Target, a type II toxin-antitoxin system RelE/ParE family toxin from Lacticaseibacillus: MEIRFSSRKLARQLLDQSMRVRAFGWVRARRLAMRLDELTAAETLHEISRYPPVRLHILIGDRAGLCAVDVTANWRLVFAGANDYGVRTTDDAVTTKVLLIAVEDYH

Starting nanobody, numbered sequentially along the chain: QVKLEESGGGSVQAGGSLRLSCAASGHDIVGLYMGWFRQVPGKEREGVARIGGLTGQTWYADSVRDRFTISQDNAKNTVYLQMNSLKLEDTAIYYCTLKYVYLNDNPPSPLVWGQGTQVTVSS

Predicted starting complex, target first:
Amino acid sequence: MEIRFSSRKLARQLLDQSMRVRAFGWVRARRLAMRLDELTAAETLHEISRYPPVRLHILIGDRAGLCAVDVTANWRLVFAGANDYGVRTTDDAVTTKVLLIAVEDYH
Amino acid sequence: QVKLEESGGGSVQAGGSLRLSCAASGHDIVGLYMGWFRQVPGKEREGVARIGGLTGQTWYADSVRDRFTISQDNAKNTVYLQMNSLKLEDTAIYYCTLKYVYLNDNPPSPLVWGQGTQVTVSS
């Protein structure tokens, strides 16, 4: 899928190994690299596993309409999905674009 | 601009092997995805193999699983496709692909295509 970043800081943290380790520590940095490679390689969001360790899911409440994948037990990569026309969607089968928003501690 | 140069195509008998190479001529870019597609004339392009630029994780089409191996040499910005146990149906033009991002650029990264290299498998 097409990958975009919500900020330059997030882009550097996720794309540069040294910055990734510095920001998130070794274990999370490795898992984030795996999630990024998986998201980039997939043609649509439907190819992303809904099972552990990835566990793709749609967020609820004040984050409704956003998606997440697990990084570790308590940490997630949060993103918005869009179709080929850039229209926001949660329909995984037509999601071909991903805007990466945040790496978050989840309680 | 990033350029892709493919090599290693040619003719081989069924059951034989070939190794394709694809070199990205080089900026300090983050390669997020490198892969191989193939096209038989009159058919749509199909994905053959993909490798993740950050981890080296691999994905294969079912038709080539256990026969083809994708690998990378990050020091040379090069991806390889080892094709073993070649079949007549593997005859196609093979295209190397790259998706990359510059750290300071936020527009969509285009998928870059090589010129293609012909693989011909004969009986």
């Amino acid at each position: 899928m097409e990958i975009r970043f919500s900020s330059r800081k997030l882009a550097r943290q996720l794309l540069d190994q040294s910055m990734r380790v510095r920001a998130f520590g070794w274990v999370r940095a490795r898992r984030l690299a795996m999630r990024l490679d998986e998201l980039t390689a997939a043609e649509t969001l439907h190819e992303i596993s809904r099972y552990p360790p990835v566990r793709l899911h749609i967020l609820i409440g004040d984050r409704a309409g956003l998606c997440a994948v697990d990084v570790t037990a308590n940490w997630r990569l949060v993103f918005a999905g869009a179709n080929d026309y850039g229209v926001r969607t949660t329909d995984d089968a037509v999601t071909t674009k991903v805007l990466l928003i945040a790496v978050e501690d989840y309680h | 601009q990033v350029k892709l140069e493919e090599s290693g195509g040619g003719s081989v008998q069924a059951g034989g092997s070939l190794r394709l190479s694809c070199a990205a001529s080089g900026h300090d870019i983050v390669g997020l995805y490198m892969g191989w597609f193939r096209q038989v004339p009159g058919k749509e392009r199909e994905g053959v193999a993909r490798i993740g630029g950050l981890t080296g994780q691999t994905w294969y089409a079912d038709s080539v699983r256990d026969r083809f191996t994708i690998s990378q040499d990050n020091a040379k910005n090069t991806v390889y496709l080892q094709m073993n146990s070649l079949k007549l149906e593997d005859t196609a033009i093979y295209y190397c692909t790259l998706k990359y991002v510059y750290l300071n650029d936020n527009p969509p990264s285009p998928l870059v295509w090589g010129q293609g290299t012909q693989v011909t498998v004969s009986s």

All structures and outcomes here come from computational prediction, with no binding measured.

## Mutant 1

Problem: What does Gly53Ser + Asn106Asp + Pro108Glu do to the starting nanobody?

Solution: Predicted affinity decreases. In CDR2, position 53 loses its backbone hydrogen bond to target Asp37. In CDR3, Pro108 rests against target Arg4, whereas Glu108 only grazes the like-charged target Glu2. Position 106 makes no lasting contact either way. The starting design remains the current lead.

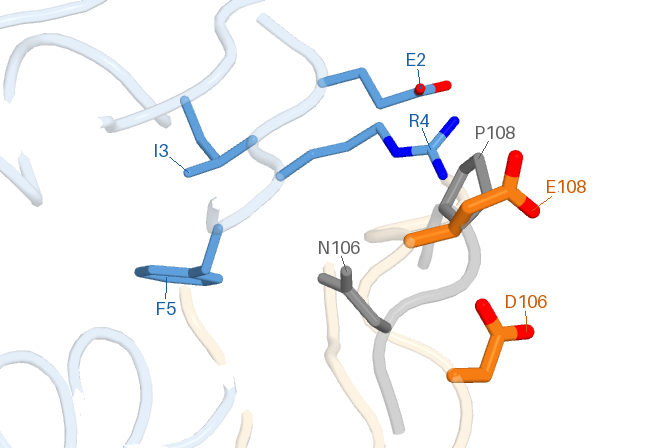
Pro108Glu and Asn106Asp near target Glu2 and Arg4, with old side chains gray, new ones orange and target residues blue. Only one of the repeated predictions is pictured each time, with dashes for its possible hydrogen bonds; a bond that most other predictions lack is treated as absent in the text.

## Mutant 2

Problem: How does Gly52Asn + Thr55Ser + Asn106Lys compare?

Solution: It ranks far lower, with no reliable binding pose. The lead's Gly52 skims target Asp37, while Thr55 hydrogen-bonds to it. Serine keeps threonine's hydroxyl, so crowding at 52 seems the likelier cause, though the mutations are not separated.

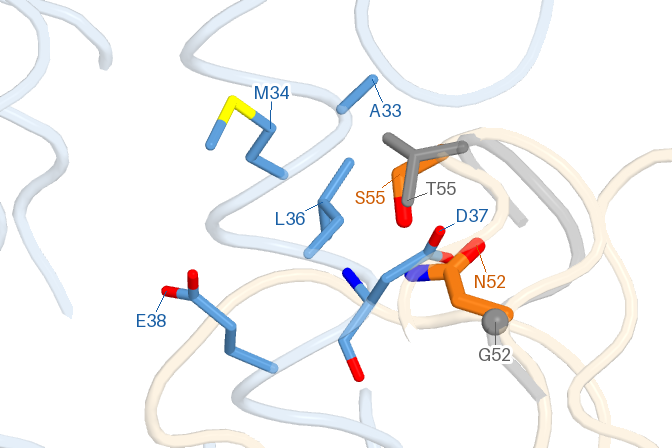
Thr55Ser and Gly52Asn, overlaid on the earlier pose, near target Met34 and Asp37.

## Mutant 3

Problem: What follows from Leu32Phe + Gly52Gln + Gly53Leu?

Solution: Predicted affinity decreases sharply, and the placement becomes uncertain. In the lead, CDR1's Leu32 lies against target Thr40, and both glycines adjoin target Asp37. Each replacement adds bulk, which this close approach may not accommodate.

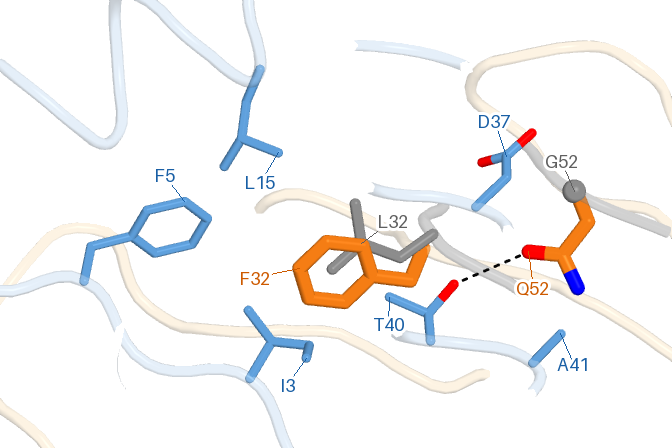
Leu32Phe and Gly52Gln near target Asp37 and Thr40.

## Mutant 4

Problem: Where does Thr55Ser + Val101Ile + Pro107Leu rank?

Solution: It ranks higher and becomes the current lead. Ser55 keeps the hydrogen bonds to target Asp37. In CDR3, the larger Ile101 reaches target Phe5 as well as Leu15, Leu107 settles against target Arg4, and Asn106 gains a backbone hydrogen bond with target Phe5. These gains may outweigh losses that include binder Arg50's salt bridge to target Glu47 and Gly53's bond to target Asp37.

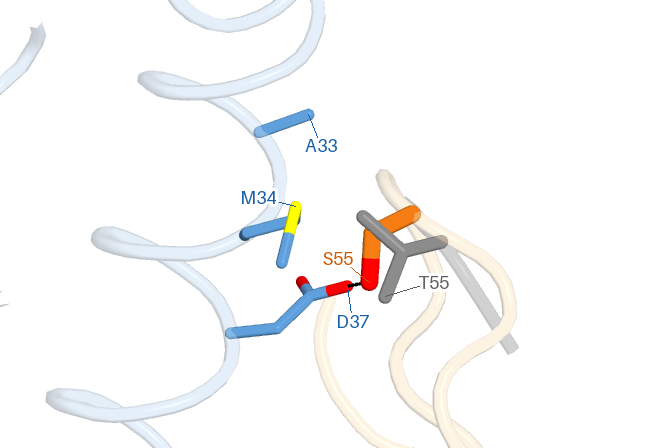
Thr55Ser beside target Ala33, Met34 and Asp37.

## Mutant 5

Problem: What is the effect of Gly52His + Gly56Val?

Solution: The pair is predicted to weaken binding greatly, leaving no dependable pose. Both glycines sit at the edge of target Asp37. Side chains here could collide with the target helix or restrict CDR2's backbone shape.

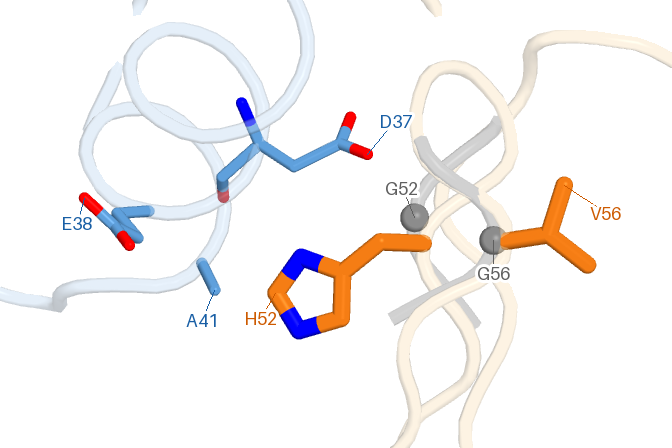
Gly52His and Gly56Val near target Asp37, Glu38 and Ala41.

## Mutant 6

Problem: How does Gly53Thr + Leu54Met fare?

Solution: It comes out behind in the prediction. Leu54 nestles among target Leu15, Ala33, Leu36 and Asp37. Met54 keeps the backbone bond to Asp37 but fits only against Ala33 and Leu36, suggesting that branched leucine fills this greasy patch better. Thr53 adds no firm contact, and CDR3 loosens along target Ile3 to Phe5.

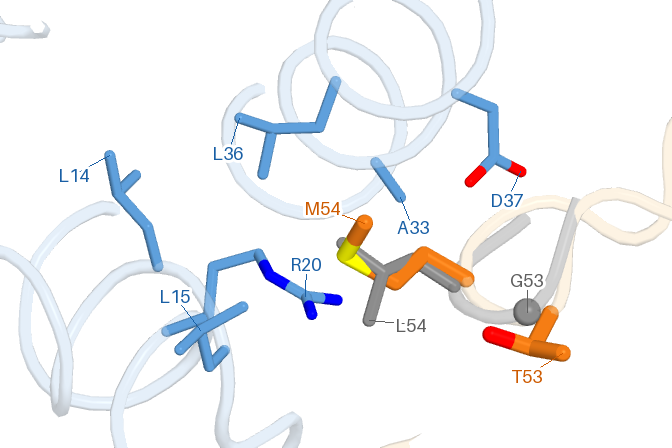
Leu54Met and Gly53Thr near target Leu15, Ala33, Leu36 and Asp37.

## Mutant 7

Problem: What happens with Val30Leu + Leu54Tyr + Asp105His?

Solution: Predicted affinity decreases steeply, and no convincing complex forms. The lead's Val30 and Asp105 only brush target Leu15 and Ala11, respectively. Leu54 has more to lose, and a tyrosine ring may be too large for its niche.

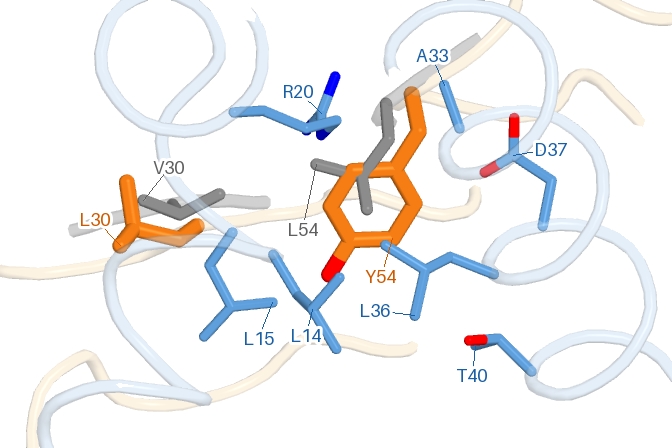
Leu54Tyr and Val30Leu near target Leu15, Ala33 and Leu36.

## Mutant 8

Problem: How does Gln57Ser + Asn104Ser + Leu111Asp compare?

Solution: It ranks much lower, without a trustworthy pose. The lead's Gln57 hydrogen-bonds to the backbone of target Met34, a reach serine probably lacks. Asn104 is peripheral and Leu111 has no lasting target contact, so contacts alone hardly explain so large a drop.

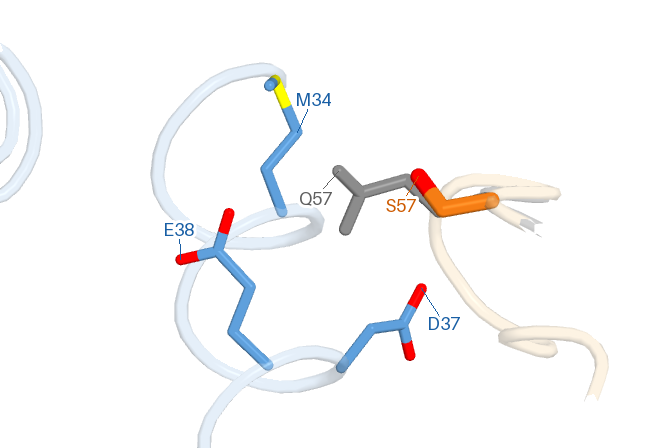
Gln57Ser near target Met34, Asp37 and Glu38.

## Mutant 9

Problem: What does Gly52Lys + Ile101Pro + Pro108Ser do?

Solution: It falls far behind in the prediction, with its position unresolved. In the lead, Ile101 contacts target Phe5 and Leu15, and Pro108 contacts target Ile3. Moving the rigid proline could reshape CDR3, while lysine could crowd CDR2.

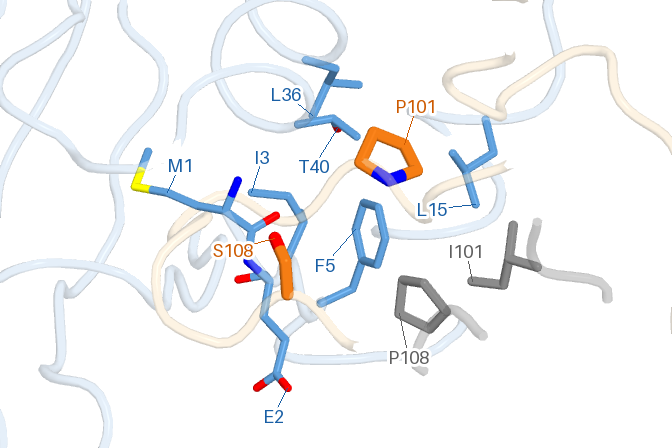
Ile101Pro and Pro108Ser, overlaid on the earlier pose, near target Ile3, Phe5 and Leu15.

## Mutant 10

Problem: What is predicted for Ser55Asp + Asn104Asp?

Solution: Predicted affinity decreases greatly, and no pose is credible. The lead's Ser55 hydrogen-bonds to target Asp37, so aspartate would plausibly swap attraction for repulsion. Any benefit from placing Asp104 near target Arg8 and Arg12 fails to compensate.

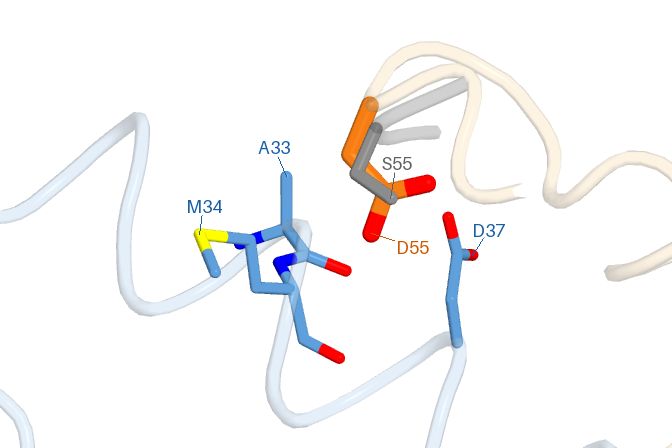
Ser55Asp, overlaid on the earlier pose, beside target Ala33, Met34 and Asp37.

## Mutant 11

Problem: Where does Gly52Ser + Leu54Arg rank?

Solution: It ranks far lower and finds no reliable placement. Arginine would put a charge where Leu54 meets the hydrophobic target Leu15 and Leu36. Even a small serine at 52 may also contribute.

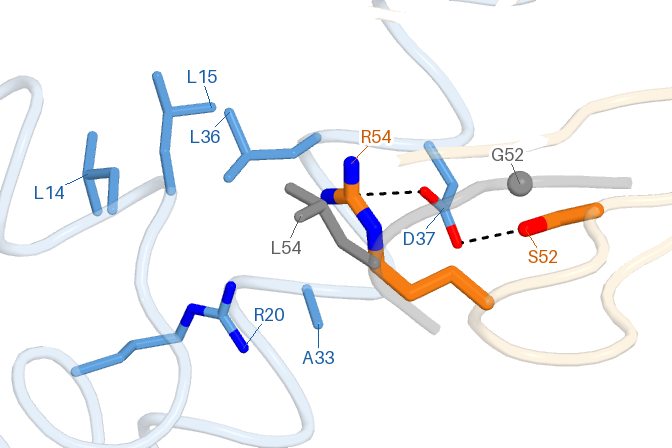
Leu54Arg and Gly52Ser near target Leu15, Leu36 and Asp37.

## Mutant 12

Problem: How does Tyr33Leu + Lys99Ser fare?

Solution: These mutations are predicted to weaken binding substantially. Leu33 keeps tyrosine's contact with target Ala41 and adds Thr40, but short Ser99 loses lysine's light touch on target Met1 and Thr40. The nanobody shifts, and its Asn106 releases target Phe5. Lys99 may matter more than its faint contacts suggest.

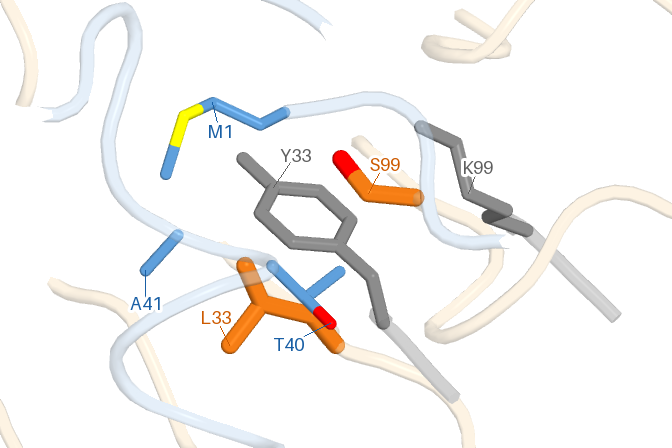
Tyr33Leu and Lys99Ser near target Met1, Thr40 and Ala41.

## Mutant 13

Problem: What follows from Gln57Pro + Lys99Phe + Ile101Met?

Solution: Predicted affinity decreases markedly, with no dependable pose. Proline cannot supply Gln57's hydrogen bond to target Met34, phenylalanine removes the charge at 99, and methionine alters the shape facing target Phe5 and Leu15. Any could be responsible.

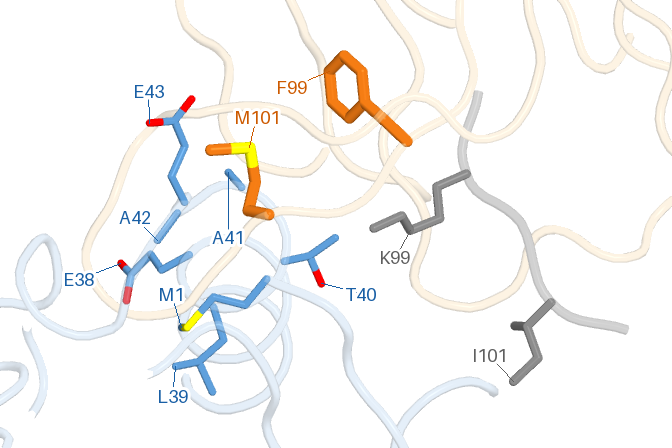
Ile101Met and Lys99Phe, overlaid on the earlier pose, near target Met1 and Thr40.

## Mutant 14

Problem: What is the effect of Tyr33Glu + Asp105Gly + Asn106Ser?

Solution: The mutant comes out behind in the prediction. Glu33 still meets target Ala41, and Gly105 gains a backbone hydrogen bond to target Arg4. However, the pose moves, Ser106 lacks asparagine's bonds to target Phe5, and Leu107 and Pro108 lose their hold on target Arg4 and Ile3. A looser CDR3 is a plausible cause.

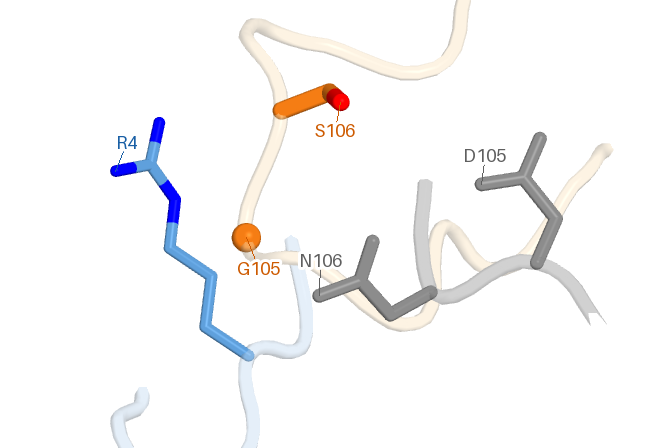
Asn106Ser and Asp105Gly near target Arg4, with the old binder overlaid on the new pose.

## Mutant 15

Problem: How does Asp105Tyr + Leu107Val compare?

Solution: Predicted affinity is essentially unchanged, and the current lead stays. The lead's Asp105 grazes target Ala11 and Leu107 leans on target Arg4, while neither replacement makes lasting contact. Those contacts therefore appear dispensable.

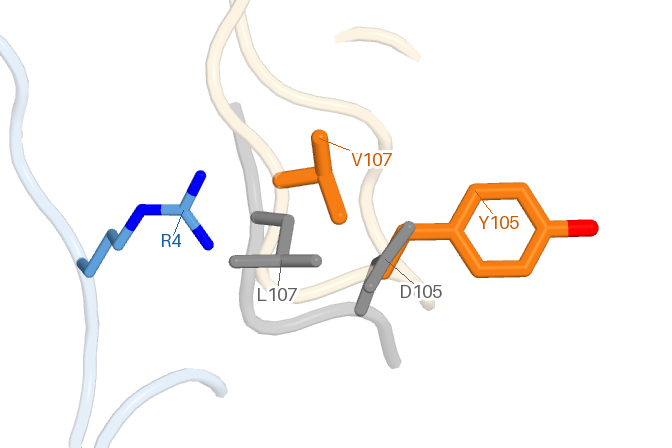
Leu107Val and Asp105Tyr near target Arg4.

## Mutant 16

Problem: What happens with Ile101Val + Asn104Ser?

Solution: Predicted affinity increases, making this the current lead. The restored Val101 touches target Leu15 but not Phe5, and Ser104 stays near target Arg8. Binder Asn106 trades its bonds to target Phe5 for contact with Ala11, while Leu32 and Pro108 gain target Thr40 and Arg4, respectively. The contacts do not clearly explain the improvement, but the Phe5 bonds seem optional. Serine at 104 is evidently tolerated, pointing to mutant 8's other mutations.

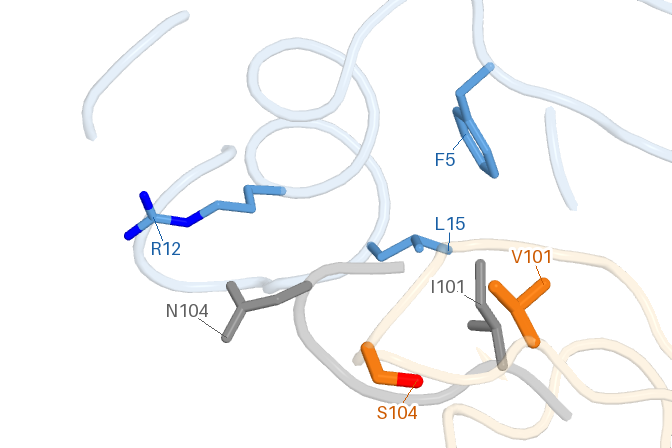
Ile101Val and Asn104Ser near target Phe5, Arg12 and Leu15.

## Mutant 17

Problem: What does Asp28Gly + Tyr33Gln + Pro110Tyr do?

Solution: The combination is predicted to strengthen binding and is carried forward. Slim, neutral Gln33 reaches target Thr40 as well as Ala41. Binder Arg50 regains its hydrogen bond to the backbone of target Ala41, Trp59 meets target Asp37, and Leu32 moves from target Thr40 to Ile3. Positions 28 and 110 make no lasting target contact but could affect loop shape, so Gln33 cannot take sole credit.

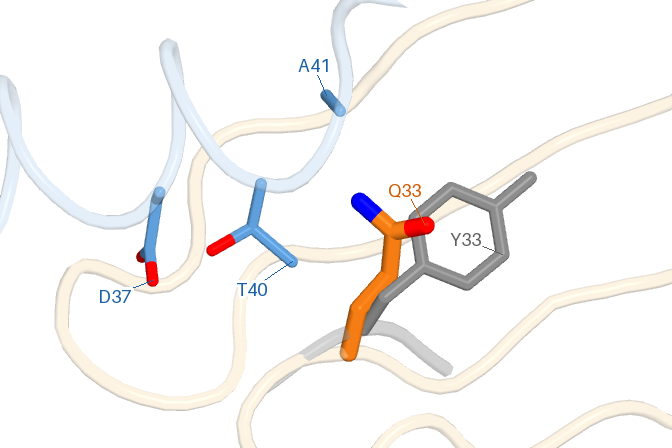
Tyr33Gln near target Asp37, Thr40 and Ala41.

## Mutant 18

Problem: Where does Gln57Ser + Tyr102Asn rank?

Solution: It ranks lower. Ser57 loses glutamine's hydrogen bond and snug contact with target Met34, and the binder's Gln33 and Arg50 loosen at target Ala41. Position 102 has no lasting target contact either way. Together with mutant 8, this suggests that glutamine's length matters.

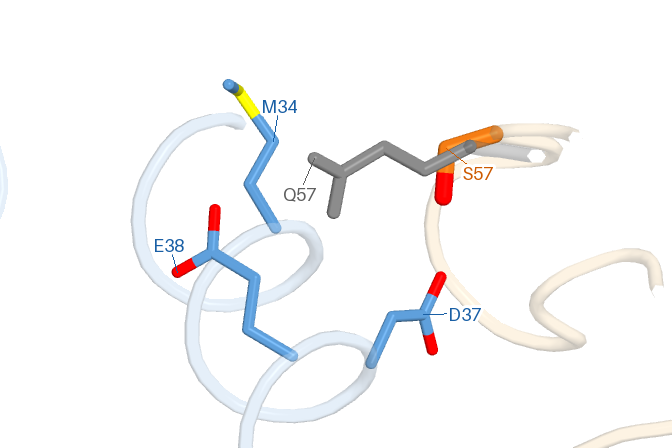
Gln57Ser beside target Met34, Asp37 and Glu38.

## Mutant 19

Problem: How does Ser55Arg + Asp105Ser + Ser109Thr fare?

Solution: It lands far behind in the prediction, without a convincing pose. Arginine complements the charge of target Asp37 but may not fit Ser55's spot against target Ala33 and Met34. Threonine could also disturb Ser109's hydrogen bonds with the backbone of target Ile3. The lead's Asp105 only skims target Arg8.

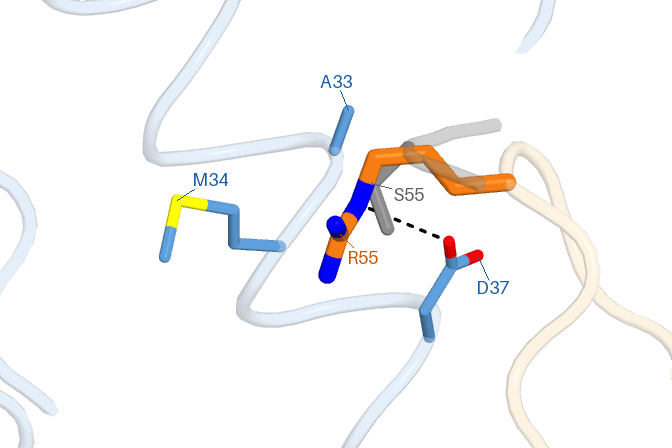
Ser55Arg beside target Ala33, Met34 and Asp37.

## What the predictions favor

Mutant 17 is the best design overall, ranking far higher than the start with a confidently modelled interface. It carries Asp28Gly + Tyr33Gln + Thr55Ser + Asn104Ser + Pro107Leu + Pro110Tyr.

Final sequence: QVKLEESGGGSVQAGGSLRLSCAASGHGIVGLQMGWFRQVPGKEREGVARIGGLSGQTWYADSVRDRFTISQDNAKNTVYLQMNSLKLEDTAIYYCTLKYVYLSDNLPSYLVWGQGTQVTVSS

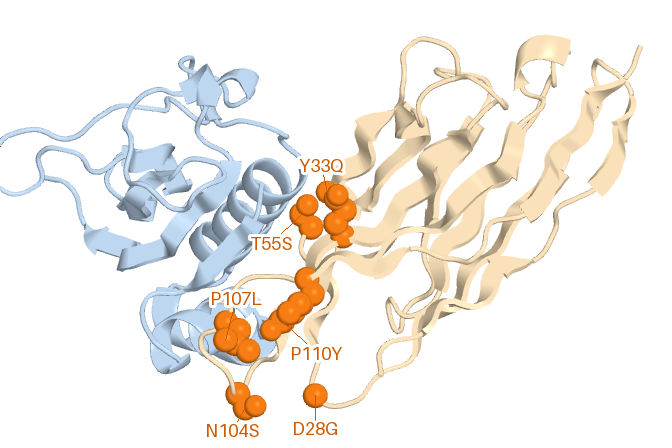
The final complex, with the target pale blue, the binder pale orange and side chains that differ from the start as orange spheres.

Because mutations came in groups, these preferences are inferences. The predictions favor a compact CDR2 against the target helix around Asp37: glycines at 52, 53 and 56, leucine at 54 for the hydrophobic patch, a small hydroxyl side chain at 55, and glutamine at 57 to reach target Met34. The binder's Gln33, Arg50, Trp59 and Lys99 cover the helix's end, with the long, basic side chains bonding to the backbone at target Thr40 and Ala41.

The binder's hydrophobic Val30 and Leu103 cover target Leu15, and Leu32 meets target Ile3. CDR3 follows the target's first strand through Asn106, Pro108 and Ser109, relying largely on backbone hydrogen bonds, while positions 105 and 107 appear more forgiving.

The predictions argue against enlarging the CDR2 glycines, adding bulk or charge at 54 or 55, shortening Gln57, or replacing Lys99 or Pro108.